The target is a bAvd-like domain-containing protein from Gammaproteobacteria.

Target sequence: MNQEDLQIRLKVEEMIHYGYAALRQFPKSEKHVLSAEIRQCMYRILRLVIVCNRRYYKKTTMQDLDSELDLLRSLVRLSKELGFLPFKQYEVWSRHNDQIGRYLGKWMQWMKQEAARRQAVSKGQGR

Starting minibinder sequence: MRDAREVLRELQRLAARAYRKIGDNELLREVVRAFSRGVRSGAARYVNSRRFRRLMRALERLLQ

Here is the predicted structure of the unmutated complex.
Amino acid sequence: MNQEDLQIRLKVEEMIHYGYAALRQFPKSEKHVLSAEIRQCMYRILRLVIVCNRRYYKKTTMQDLDSELDLLRSLVRLSKELGFLPFKQYEVWSRHNDQIGRYLGKWMQWMKQEAARRQAVSKGQGR
Amino acid sequence: MRDAREVLRELQRLAARAYRKIGDNELLREVVRAFSRGVRSGAARYVNSRRFRRLMRALERLLQ
């Protein structure tokens, strides 16, 4: 029924796999600061996807997920600007994040349509 | 007045310039931590906070 949530989880896991590889290349001095914040952000995204799958009322969790993804995009961009992340890796990581964003947008749109459908069915008692 | 995302992007640009100029890991740590906290707690509220304004001024002074 909710195929978009399965797809987004898979894409987040793929992104995390890539992100860990990229983070190994960061300067040792940054493993406690920027690298740590990016790891925390990626795990929060995965947690929010999992929580969103388990909740009946998803809107707040989806908004948090959208915000956390935006934070990840910003931290990845900062990593490139600081010279910690080669431009090619920045492009690949950004493509992962953009794909996740597109799936999240579809999921949010589907939930909005589903809520409207359920309300219309509820009002249309005549079946 | 300004979109919170635009203001946060400006912070990122200033922080990167400051780091390239000085290489100060303590400044970078403060920027990353404050930025992350701000986005998670509400970007609009954070960019209007006294803490954020103080951070922006500090970065601007370092870059003069």

All structures and changes in binding described here are computed, and none has been checked by experiment.

The first mutant changes binder tyrosine 19 to phenylalanine and arginine 20 to alanine. Judged against the starting design, its predicted hold on the target is looser. Tyr19 rests against the target's Leu82 and Phe84, and Arg20 hydrogen-bonds to the backbone of target Glu81. Phenylalanine keeps the ring, so the missing hydroxyl or the lost arginine may be responsible, but the mutant yields no reliable model to tell us which.

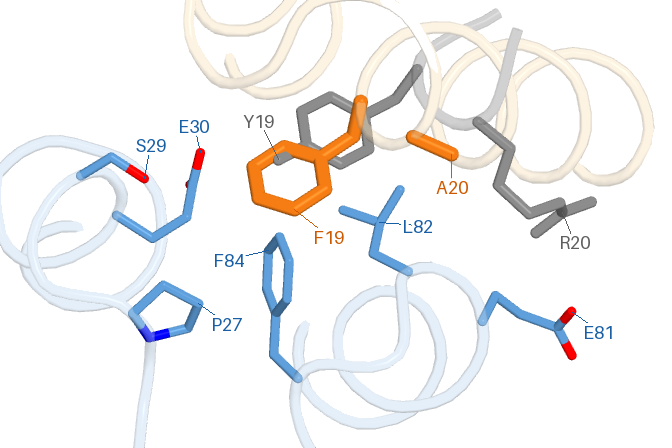
Tyrosine 19 to phenylalanine and arginine 20 to alanine, with old side chains gray, new ones orange, and target residues, including Glu30, Glu81, Leu82 and Phe84, blue. In every panel, a dashed line is a polar contact in that particular model; some don't hold up in repeat predictions, and the text doesn't count them.

Mutating arginine 5 to glutamine is predicted to render the binder less potent. Arg5 forms a salt bridge with target Asp70, and neutral glutamine presumably cannot replace that attraction.

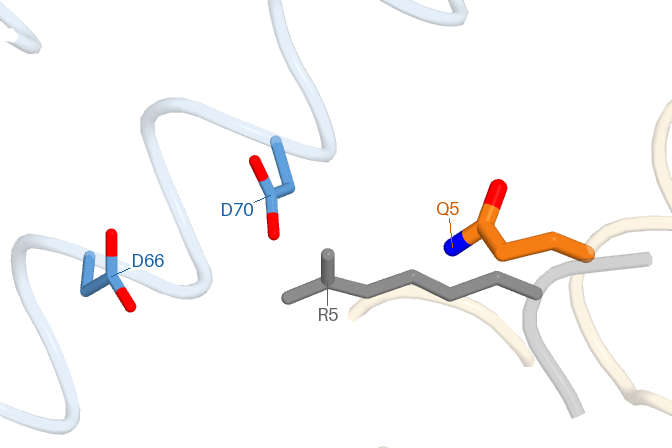
Arginine 5 to glutamine, beside target Asp66 and Asp70.

With valine 32 to alanine and arginine 40 to valine, the interaction is expected to be disfavoured. Val32 sits against the target's Val33, Leu34 and Glu37, while Arg40 pairs with its Glu37 and Glu68. Shortening both probably sacrifices packing and salt bridges, outweighing any relief of the repulsion between Arg40 and target Arg44.

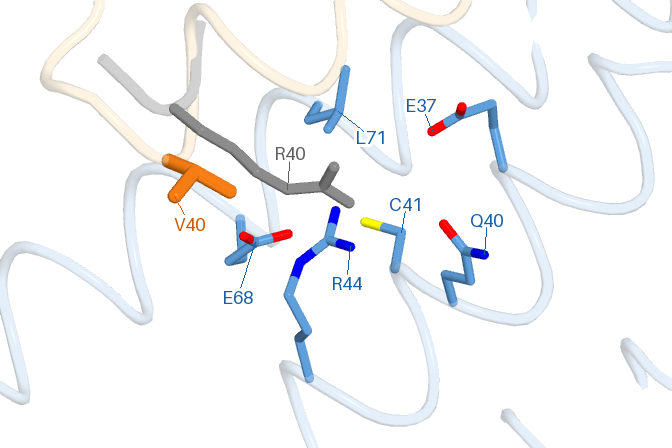
Arginine 40 to valine, among target Glu37, Arg44, Glu68 and Leu71.

With phenylalanine 35 to leucine installed, the design is a superior binder by prediction and becomes the best design so far. Phe35 presses against the target's Leu71, Ser74 and Leu75, whereas leucine only grazes Leu71, Leu75 and Leu78. Elsewhere, binder Asn25 gains a hydrogen bond to the backbone of target Ser29 and binder Leu28 meets target Val33, although Arg40 leaves target Leu71. The smaller hydrophobic side chain may let the helix settle more comfortably.

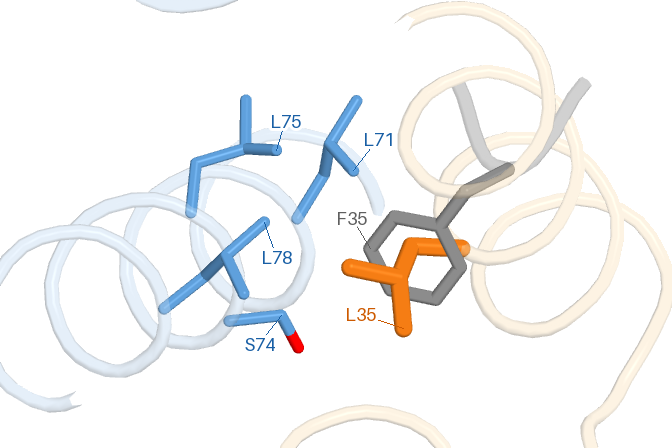
Phenylalanine 35 to leucine, facing target Leu71, Ser74, Leu75 and Leu78.

For tyrosine 19 to valine with asparagine 25 to glutamine, the computed verdict is worse than for the Leu35 design. Valine probably cannot reach target Leu82 and Phe84 as the ring does, and the longer glutamine may misplace the hydrogen bond to target Ser29.

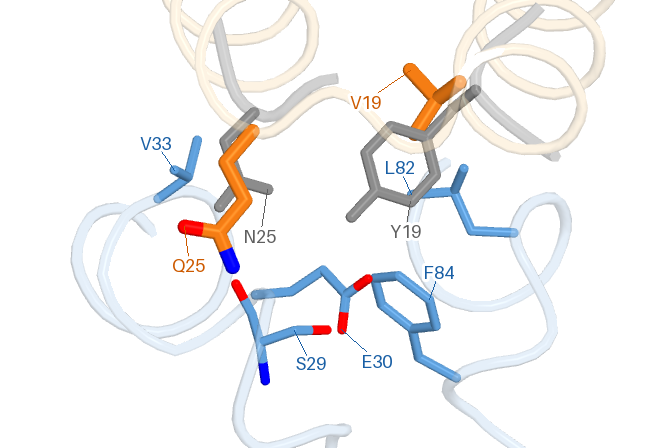
Tyrosine 19 to valine and asparagine 25 to glutamine, overlaid on the earlier pose near target Ser29, Leu82 and Phe84.

On changing leucine 35 to tryptophan, predicted affinity falls sharply. The light contacts of Leu35 might suggest room to spare, but an indole is probably too bulky to sit against target Leu71, Leu75 and Leu78.

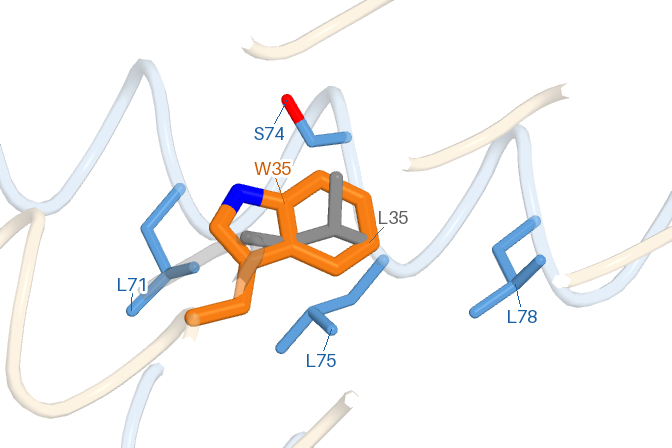
Leucine 35 to tryptophan, facing target Leu71, Ser74, Leu75 and Leu78.

Leucine 28 to threonine gives a far looser modelled hold than the best design so far. Leu28 lies against target Val33. Threonine is shorter, more polar and less suited to a helix, so it likely gives up that hydrophobic contact.

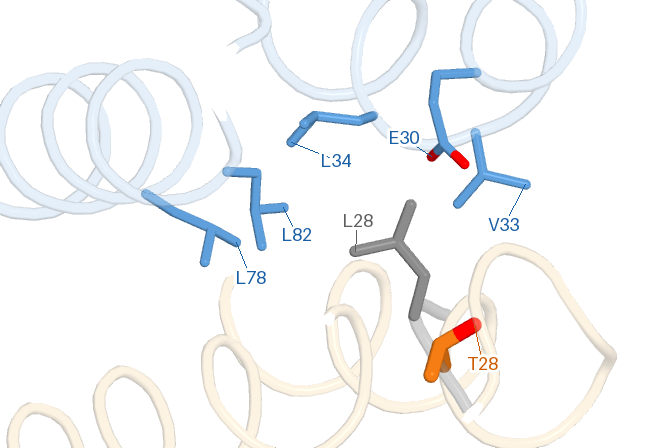
Leucine 28 to threonine, near target Val33, Leu34, Leu78 and Leu82.

Leucine 35 to lysine renders the binder much less potent in the prediction. The mutation would put a charge among the target's Leu71, Leu75 and Leu78, where it presumably sheds water without finding a partner.

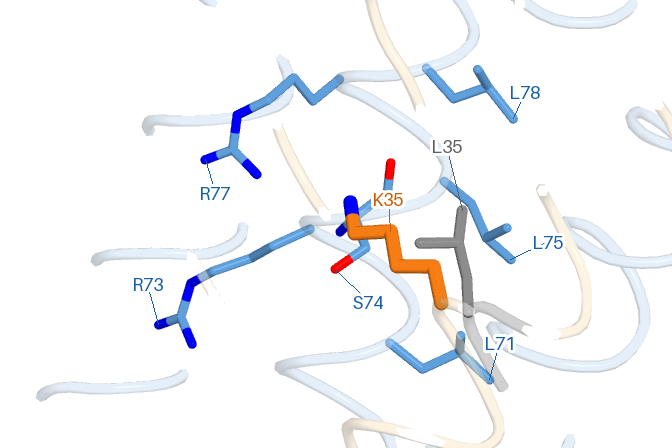
Leucine 35 to lysine, overlaid on the earlier pose near target Leu71, Ser74, Leu75 and Leu78.

Under tyrosine 19 to glutamate and arginine 29 to methionine, the computed interaction is strongly disfavoured. Glutamate offers a carboxylate where the ring meets the nonpolar Leu82 and Phe84 of the target, which looks a poor match. Methionine could also disturb the contact between Arg29 and target Val33, and the two effects cannot be separated.

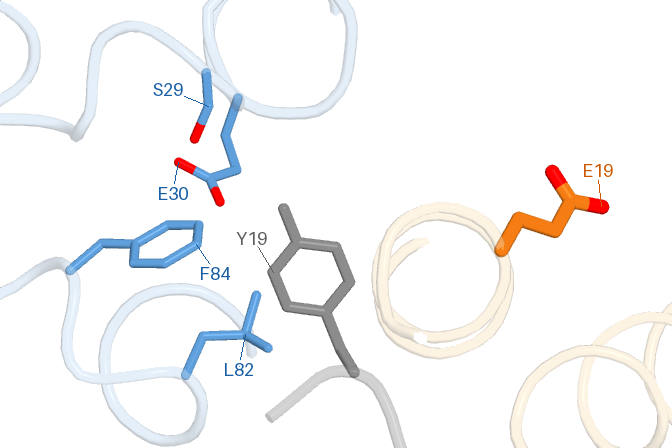
Tyrosine 19 to glutamate, overlaid on the earlier pose near target Ser29, Glu30, Leu82 and Phe84.

With alanine 16 to asparagine and tyrosine 19 to lysine in place, we have a far inferior predicted binder. Ala16 tucks against target Glu81 and Leu82, where a larger polar group may not fit, and lysine removes the neighbouring aromatic surface. Each replacement of Tyr19 so far fares poorly, but always alongside a second mutation.

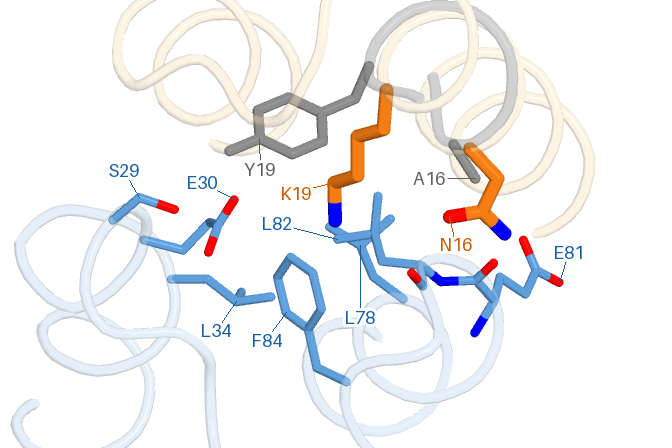
Alanine 16 to asparagine and tyrosine 19 to lysine, overlaid on the earlier pose near target Glu81, Leu82 and Phe84.

For leucine 35 to phenylalanine with arginine 40 to lysine, the prediction is far worse. The first mutation restores the less favourable starting ring. The second keeps the charge, but lysine may not reproduce the geometry of the salt bridge from Arg40 to target Glu68, so both could contribute.

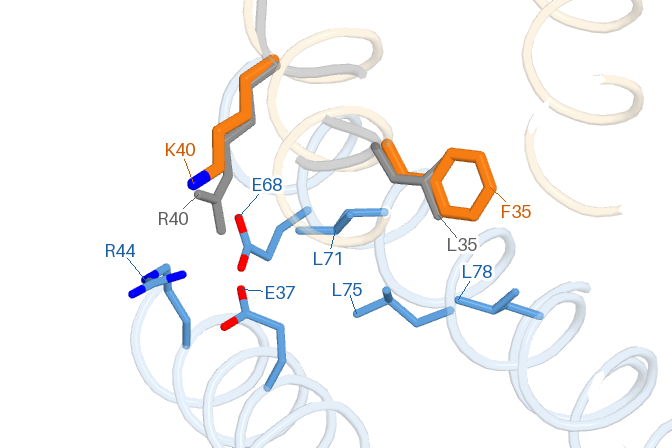
Leucine 35 to phenylalanine and arginine 40 to lysine, overlaid on the earlier pose near target Glu37, Glu68, Leu71 and Leu75.

On changing glutamine 12 to isoleucine and valine 39 to methionine, predicted affinity rises greatly, and both join Leu35 in the best design so far. Gln12 hydrogen-bonds to the backbone of target Ser74, whereas Ile12 nestles among the target's Ser74, Arg77, Leu78 and Glu81. Met39 keeps the valine's contacts with target Asp70 and Leu71 but not Ser67. Binder Leu28 shifts from target Val33 to Leu82, and Asn25 loses its hydrogen bond. Broader nonpolar packing at position 12 is a plausible explanation, though neither mutation is tested alone.

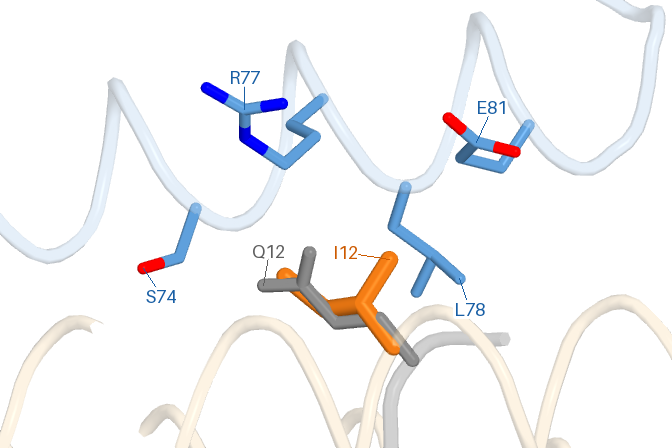
Glutamine 12 to isoleucine, among target Ser74, Arg77, Leu78 and Glu81.

Judged against this new design, leucine 35 to tyrosine has a much looser predicted hold. Leu35 now just brushes target Leu71 and Leu75. Tyrosine adds both bulk and a polar group, the apparent liabilities of the earlier substitutions here.

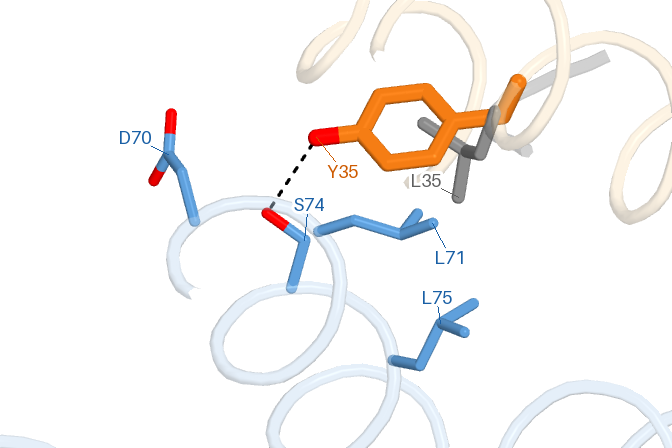
Leucine 35 to tyrosine, facing target Asp70, Leu71, Ser74 and Leu75.

Serine 36 to alanine renders the binder more potent by computation, and the mutation is carried forward. Ser36 hydrogen-bonds to target Glu37, while alanine makes only glancing contact with Glu37 and Leu71. The salt bridge from Arg5 to target Asp70 also disappears, as does the contact of Val32 with target Leu34. These contacts do not explain the gain, although alanine's preference for helices might.

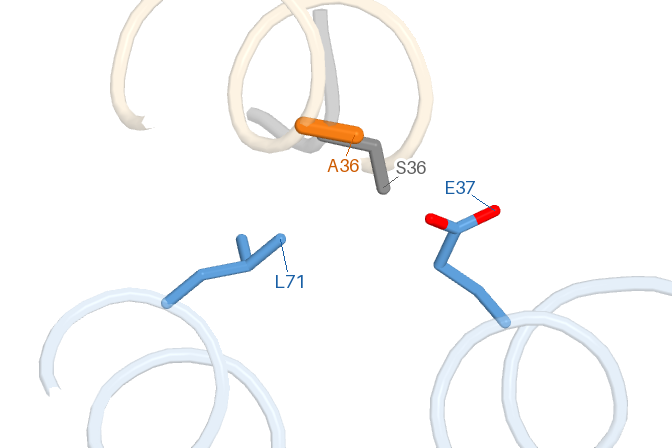
Serine 36 to alanine, beside target Glu37 and Leu71.

With valine 32 to arginine, the interaction is expected to be heavily disfavoured relative to the Ala36 design. Val32 fits against target Val33 and Glu37. Arginine could in principle pair with that glutamate, but it is probably too long and polar for this partly hydrophobic spot.

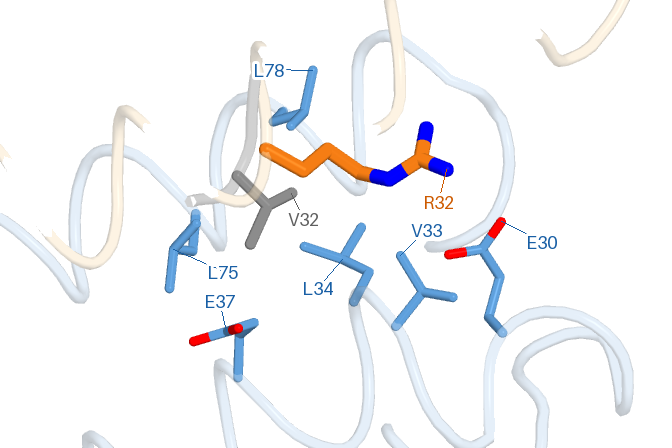
Valine 32 to arginine, near target Glu30, Val33, Leu34 and Glu37.

With valine 32 to glutamine installed, the design is again predicted to be a far inferior binder. Neither replacement can be placed reliably on the target, but glutamine is neutral, which suggests that charge alone is not the problem and that target Val33 suits a compact nonpolar neighbour.

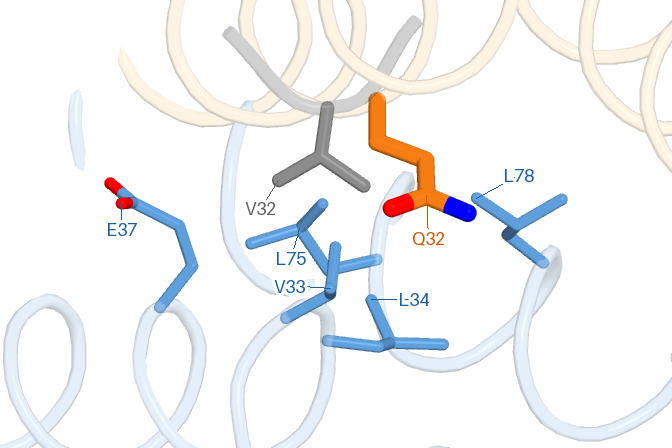
Valine 32 to glutamine, overlaid on the earlier pose near target Val33, Leu34 and Glu37.

The best design overall combines glutamine 12 to isoleucine, phenylalanine 35 to leucine, serine 36 to alanine and valine 39 to methionine. Its interface is modelled with confidence, and it is predicted to bind far better than the starting design.

Final sequence: MRDAREVLRELIRLAARAYRKIGDNELLREVVRALARGMRSGAARYVNSRRFRRLMRALERLLQ

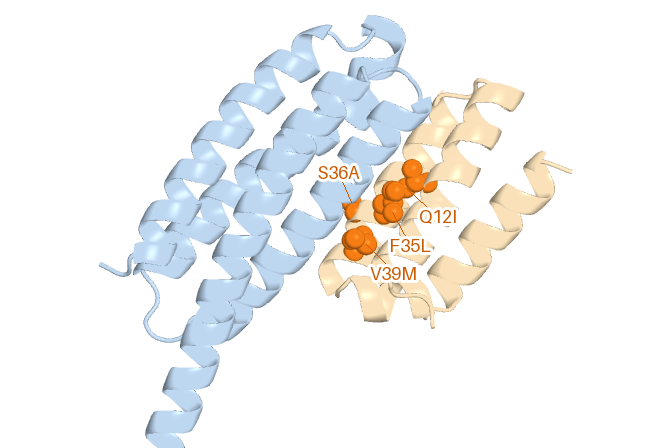
The final complex, with the target pale blue, the binder pale orange and the side chains that differ from the start as orange spheres.

The predictions favour a binder that lays well-fitted nonpolar side chains against the target's helices. On the binder's first helix, that means isoleucine at 12 against target Ser74, Arg77, Leu78 and Glu81, a small residue at 16, and tyrosine at 19, which in the final model touches target Leu82 and hydrogen-bonds to Glu30. Arginines supply polar anchors, at 20 to the backbone of target Glu81 and at 40 to target Glu37 and Glu68, while Met39 covers target Asp70 and Leu71. All these preferences rest on paired mutations.

The clearest evidence comes from single mutations on the second helix, where the predictions favour leucine at 28 and valine at 32 around target Val33, leucine at 35 and alanine at 36. They argue against polar side chains at 28 and 32, and against aromatic rings or lysine at 35. Nor do they require keeping every hydrogen bond or filling every gap, since lighter contacts at 35 and 36 accompany better predicted binding.